Interviewer: The target is a bacterial AraC effector-binding domain-containing protein, possibly just one domain of it, and the binder is a 73-residue minibinder.

Target sequence: MEIREVKEQRTLAMRFTTPVSKLSAIMGQHYGEIAAFMQQKGIPFAGAPFALYHNMDMEALDVEIGFPVQKAVEGDDRIQAGTLPGGRVLYTLYTGPYSEIEKPYGELMDYIQKHKLKTASVSYEYYLNDPATTPEKELRTEIYFPLED

Starting binder: RYRFLDGLPEEVREIVLEVFELVESGEDPSEVFEILRDKVREERRDNDGFDDPDDVFVVKFLFRFLAFQFRDR

What is the site like?

Designer: It spans helices, strands and loops, mixing nonpolar target residues such as Val20, Met58 and Met109 with acidic ones such as Glu102 and Glu125. All structures and outcomes here are computational predictions, with nothing measured.

Interviewer: Each variant is compared with the best design so far, the reference. What does the binder mutation Arg64Asn do?

Designer: Arg64, in helix 3, hydrogen-bonds to the target's Ser123 and backbone, and lies against Tyr53, Met56, Tyr105 and Phe145. The variant ranks lower. Asparagine keeps some packing but loses Tyr53 and the hydrogen bonds; it may be too short and polar here.

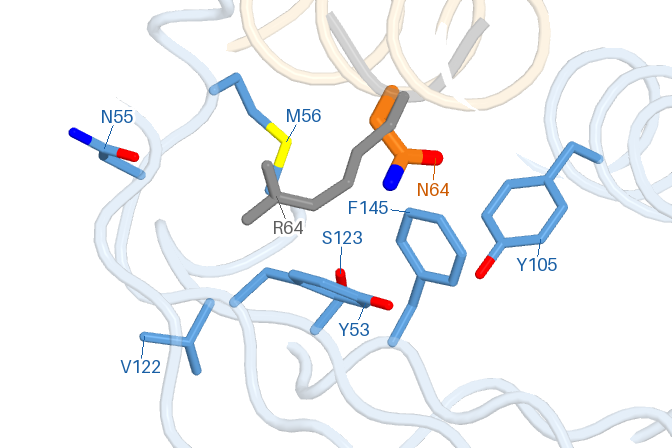
Arg64Asn, with the old side chain gray, the new one orange, and target residues including Tyr53 and Phe145 blue. Only one of the repeated predictions is pictured each time, with dashes for its possible hydrogen bonds; the text follows the consensus of the predictions, so the two can differ.

Interviewer: And Phe65Tyr, next door?

Designer: Phe65 only grazes target Met56. This variant is predicted to bind better and becomes the reference. Tyrosine also just grazes Met56, and although binder Val56 and Phe57 find new partners, the contacts don't clearly explain the gain.

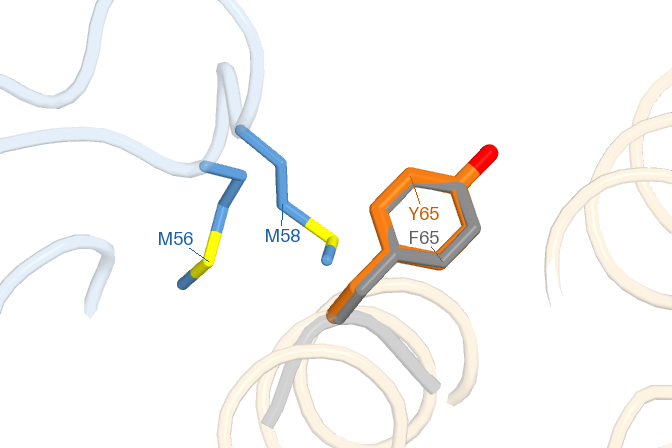
Phe65Tyr beside target Met56 and Met58.

Interviewer: What about Arg3Lys with Val40Tyr?

Designer: Arg3, in a loop, makes a backbone hydrogen bond to target Glu59; Val40, in helix 2, brushes Glu102. The modelled interaction gets weaker. Lysine keeps that bond and tyrosine adds one to the target's Ser99 backbone, so the cause is unclear.

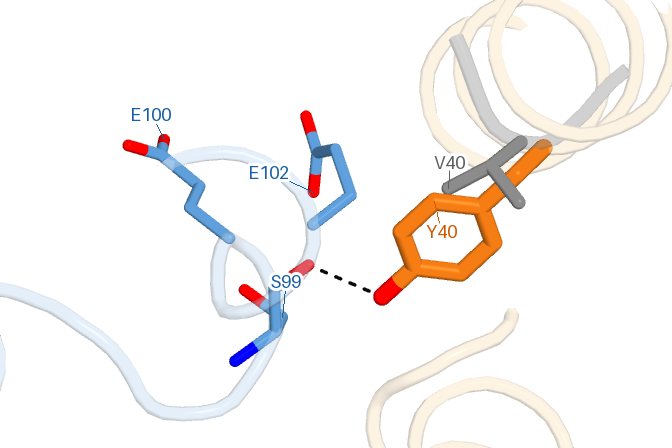
Val40Tyr near target Ser99 and Glu102, with the old binder laid onto the new pose.

Interviewer: Arg3Ala with Val56Trp?

Designer: Arg3 has that backbone bond, and Val56, in helix 3, rests against target Ser99, Glu100 and Glu102. The ranking hardly moves, so the reference stays. Alanine keeps the bond, tryptophan finds no steady partner, and the binder shifts, trading salt bridges for aromatic packing elsewhere.

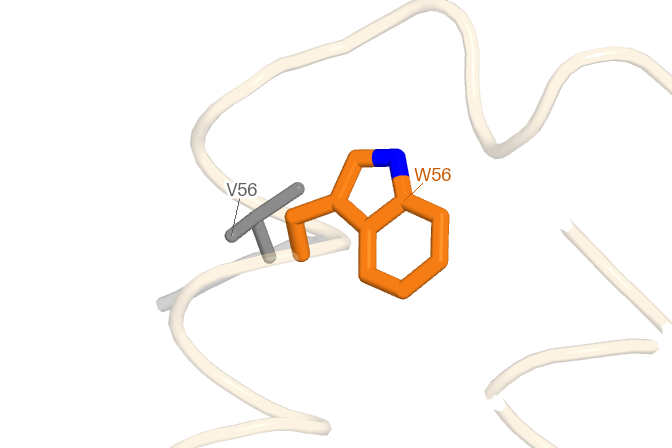
Val56Trp, with no target residue close enough to draw.

Interviewer: How about Val58Ser with Lys60Phe, in helix 3?

Designer: Val58 skims target Val20 and Met58; Lys60 lies along Ile101 and Tyr105 and forms a salt bridge with Glu125. The variant ranks far lower, and its placement is unreliable. Leaving Glu125 without its countercharge is a plausible cause, but neither mutation is isolated.

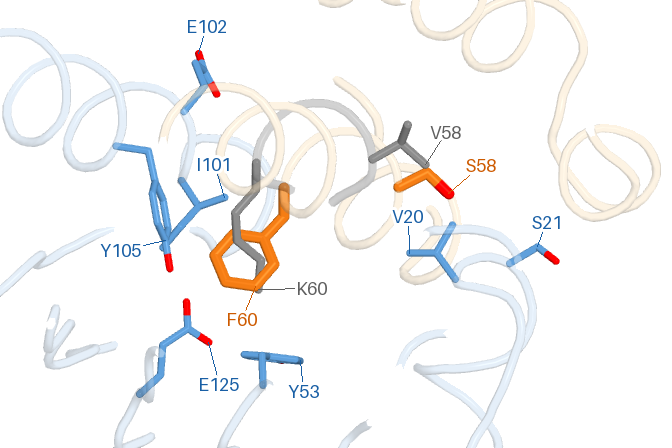
Lys60Phe and Val58Ser with target residues including Val20, Tyr105 and Glu125.

Interviewer: Leu66Phe, further along that helix?

Designer: Leu66 sits against target Met109. This is a far poorer predicted binder, with no dependable bound arrangement. The rigid ring probably needs more room than leucine leaves.

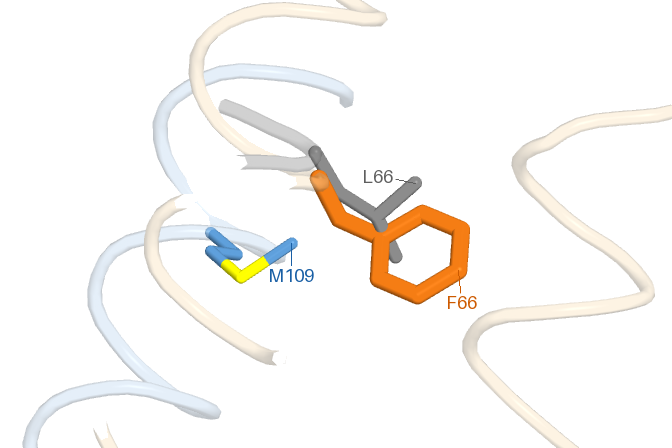
Leu66Phe beside target Met109.

Interviewer: What does Pro53Ile do?

Designer: Pro53, early in helix 3, touches target Ser99. The variant ranks higher and is carried forward. Isoleucine reaches Tyr98 as well as Ser99, suggesting that its branched hydrocarbon covers this target loop better.

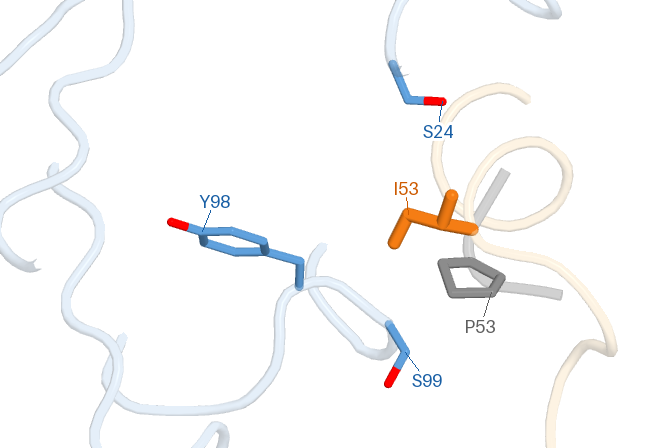
Pro53Ile with target Ser24, Tyr98 and Ser99.

Interviewer: And Phe33Leu with Val56Ala?

Designer: Phe33, in helix 2, covers target Gly106, Met109 and Asp110; Val56 meets Ser99 and Glu102. Predicted binding is about the same, and neither is kept. Leucine exchanges Gly106 for Gln113 and alanine retains Ser99, so smaller nonpolar groups seem adequate.

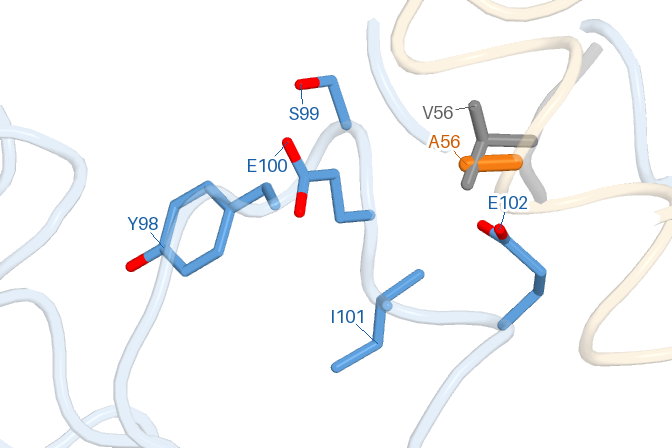
Val56Ala near target residues including Ser99 and Glu102.

Interviewer: Pro29Val with Phe63Tyr?

Designer: Pro29, in helix 2, has no lasting target contact; Phe63, in helix 3, lies over target Glu102, Tyr105, Gly106 and Met109. The modelled interaction gets stronger, and both join the reference. Valine lightly touches Met109, tyrosine keeps the ring's partners except Met109, and binder Phe33 and Phe70 gain target Gln113 and Lys116, respectively. The helices may settle better, though neither mutation can be credited alone.

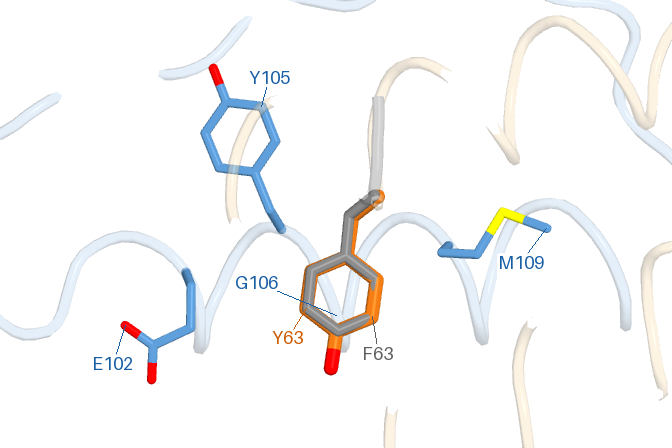
Phe63Tyr with target Glu102, Tyr105, Gly106 and Met109.

Interviewer: What about Glu34Ser with Phe61Trp?

Designer: Glu34, in helix 2, grazes target Gln113; Phe61, in helix 3, nestles among Val20, Leu23, Tyr53, Met58 and Leu61. The pair is predicted to bind far worse. Serine makes no steady contact, tryptophan loses Leu23 and Tyr53, and binder Lys60 loses its hydrogen bond to Tyr53. The larger ring may not fit this hydrophobic pocket, though serine could contribute.

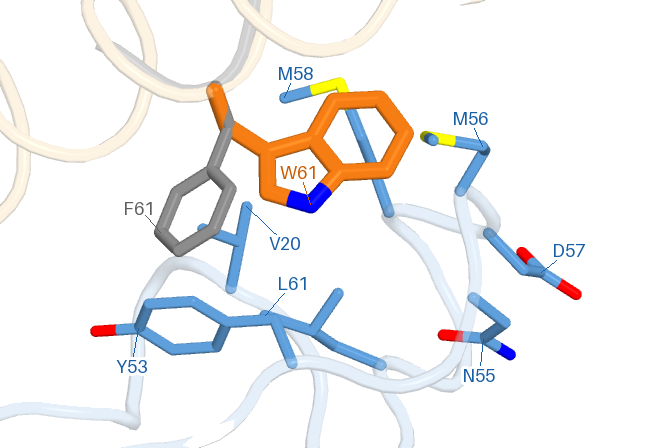
Phe61Trp among target residues including Val20, Tyr53, Met58 and Leu61.

Interviewer: Phe57Leu with Phe70Leu, both in helix 3?

Designer: Phe57 meets target Ser24 and Ile101; Phe70 meets Met109, Ile112, Gln113 and Lys116. The variant ranks about level, and the reference stands. Leu57 makes only glancing contact, while Leu70 holds Met109 and Gln113, apparently enough nonpolar cover.

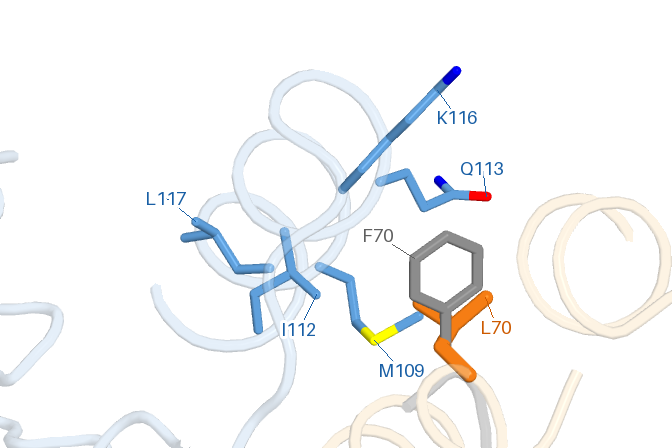
Phe70Leu near target residues including Met109, Ile112 and Gln113.

Interviewer: And Ala67Pro?

Designer: Ala67 makes a backbone hydrogen bond to target Thr119. The modelled interaction gets much weaker, leaving the binder's position uncertain. Proline lacks the amide hydrogen a helix relies on, so it probably distorts helix 3.

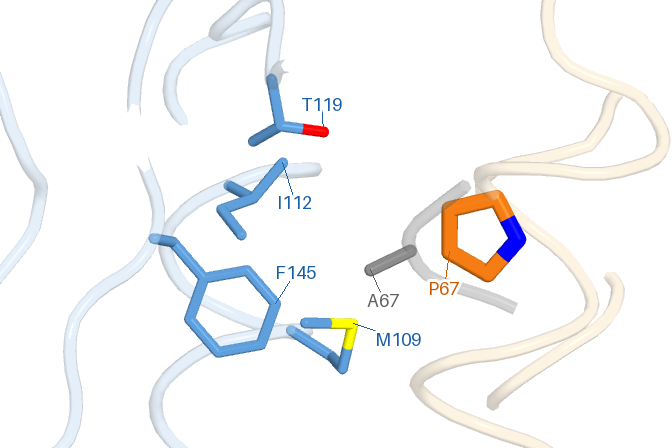
Ala67Pro with target Met109, Ile112, Thr119 and Phe145.

Interviewer: How does Leu62Arg with Arg64Met fare?

Designer: Leu62, also in helix 3, leans on target Met58; Arg64 has its hydrogen bonds and touches Met56, Tyr105 and Phe145. This variant ranks far lower, without a trustworthy pose. A charge beside Met58 or the lost bonds could be responsible; the pair cannot distinguish them.

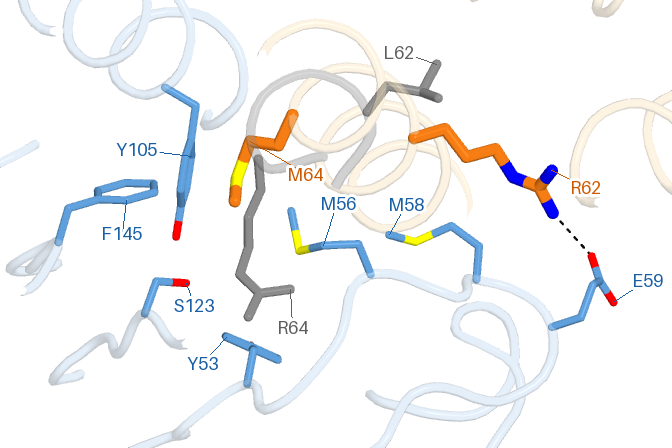
Arg64Met and Leu62Arg with target residues including Met56, Met58 and Tyr105.

Interviewer: Arg44Lys with Phe70Ser?

Designer: Arg44, in helix 2, pairs with target Glu102, touches Glu100 and bonds to the Ser99 backbone; Phe70 covers the patch around Ile112. The result is a much poorer predicted binder that cannot be placed reliably. Lysine may not reproduce arginine's bonding, or serine may leave that patch bare.

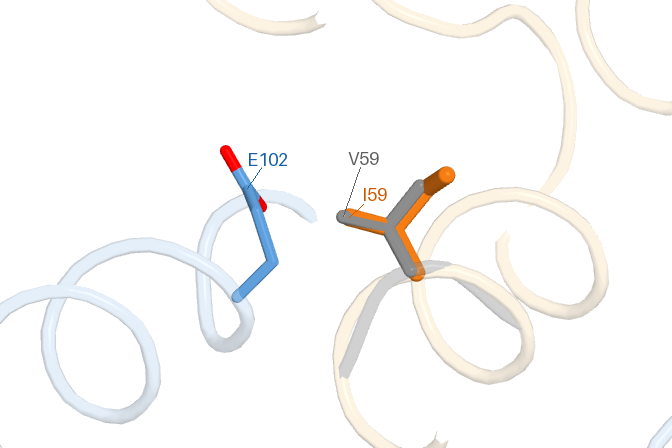
Phe70Ser near target residues including Met109, Ile112 and Gln113.

Interviewer: What about Arg41Ala with Val59Ile, which comes just before that variant and has the same reference?

Designer: Arg41, in helix 2, has no steady target partner; Val59, in helix 3, touches target Glu102. Predicted binding is essentially unchanged, and neither is kept. Alanine has no steady partner either, and isoleucine still touches Glu102, so the interface appears much the same.

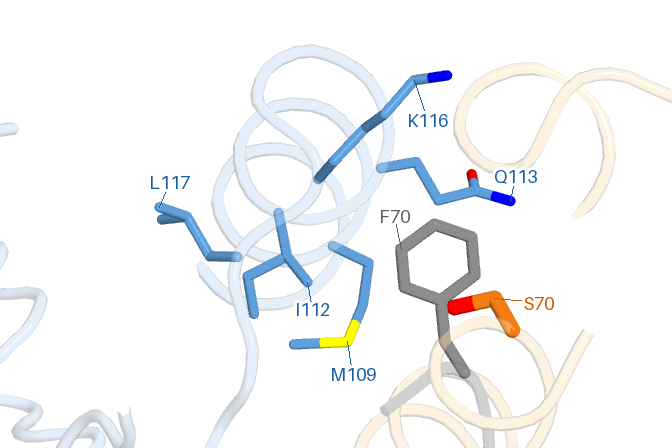
Val59Ile beside target Glu102.

Interviewer: And Arg64Met alone?

Designer: Arg64 bonds to target Ser123 and the backbones of Tyr53, Asn55 and Ser121, besides its packing. The ranking is about the same, so arginine stays. Methionine loses those bonds but lies against Tyr53, Met56, Tyr105 and Phe145. Given asparagine's result, a long chain that packs well seems to matter more than the bonds. This also points to Leu62Arg as the likely problem in the earlier pair.

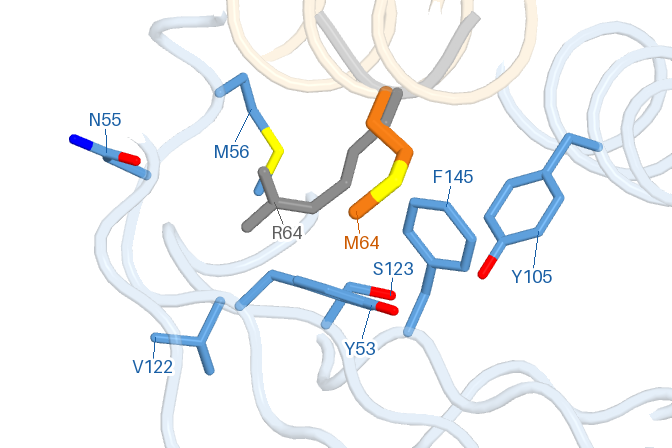
Arg64Met with target residues including Tyr53, Met56, Tyr105 and Phe145.

Interviewer: Phe68Leu with Phe70Asn?

Designer: Phe68, in helix 3, contacts target Met56, Ala120 and Ser121; Phe70 covers Met109, Ile112, Gln113 and Lys116. The variant is predicted to bind far worse. Leucine keeps only Met56, and asparagine merely brushes Gln113 and Leu117. Lost nonpolar packing is the likely cause, at either position or both.

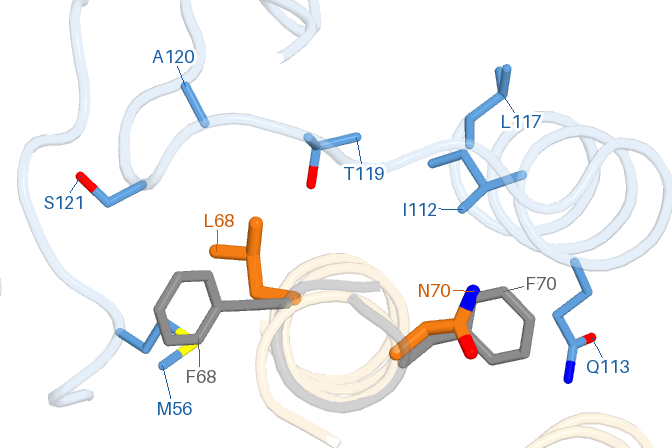
Phe68Leu and Phe70Asn with target residues including Met56, Gln113 and Ala120.

Interviewer: Which design is best overall?

Designer: The one carrying Pro29Val, Pro53Ile, Phe63Tyr and Phe65Tyr. It ranks far higher than the start, and its interface is confidently predicted.

Final binder: RYRFLDGLPEEVREIVLEVFELVESGEDVSEVFEILRDKVREERRDNDGFDDIDDVFVVKFLYRYLAFQFRDR

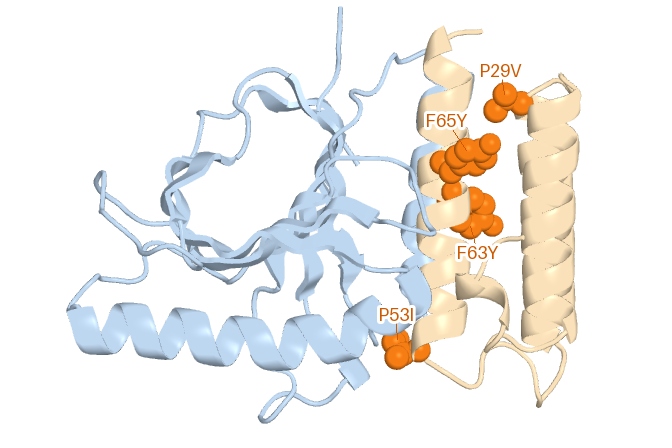
The final complex, target pale blue and binder pale orange, with side chains that differ from the start as orange spheres.

Interviewer: So what does this target want from a binder?

Designer: The predictions favor an interface carried by binder helix 3, with well-sized nonpolar groups: Phe61 in the pocket around target Leu23, Leu62 on Met58, Leu66 on Met109, and Phe68 by Ala120. Binder position 70 accepts phenylalanine or leucine, and 64 a long chain, arginine or methionine. Isoleucine is favored at 53, tyrosine at 65, and Val29 together with Tyr63. Binder Lys60 and Arg44 supply charges for target Glu125 and Glu102, although their individual worth is not isolated.

The predictions disfavor proline at 67, phenylalanine at 66 and asparagine at 64. Paired mutations also caution against a ring at 60, a larger ring at 61, arginine at 62 and small polar residues at 70.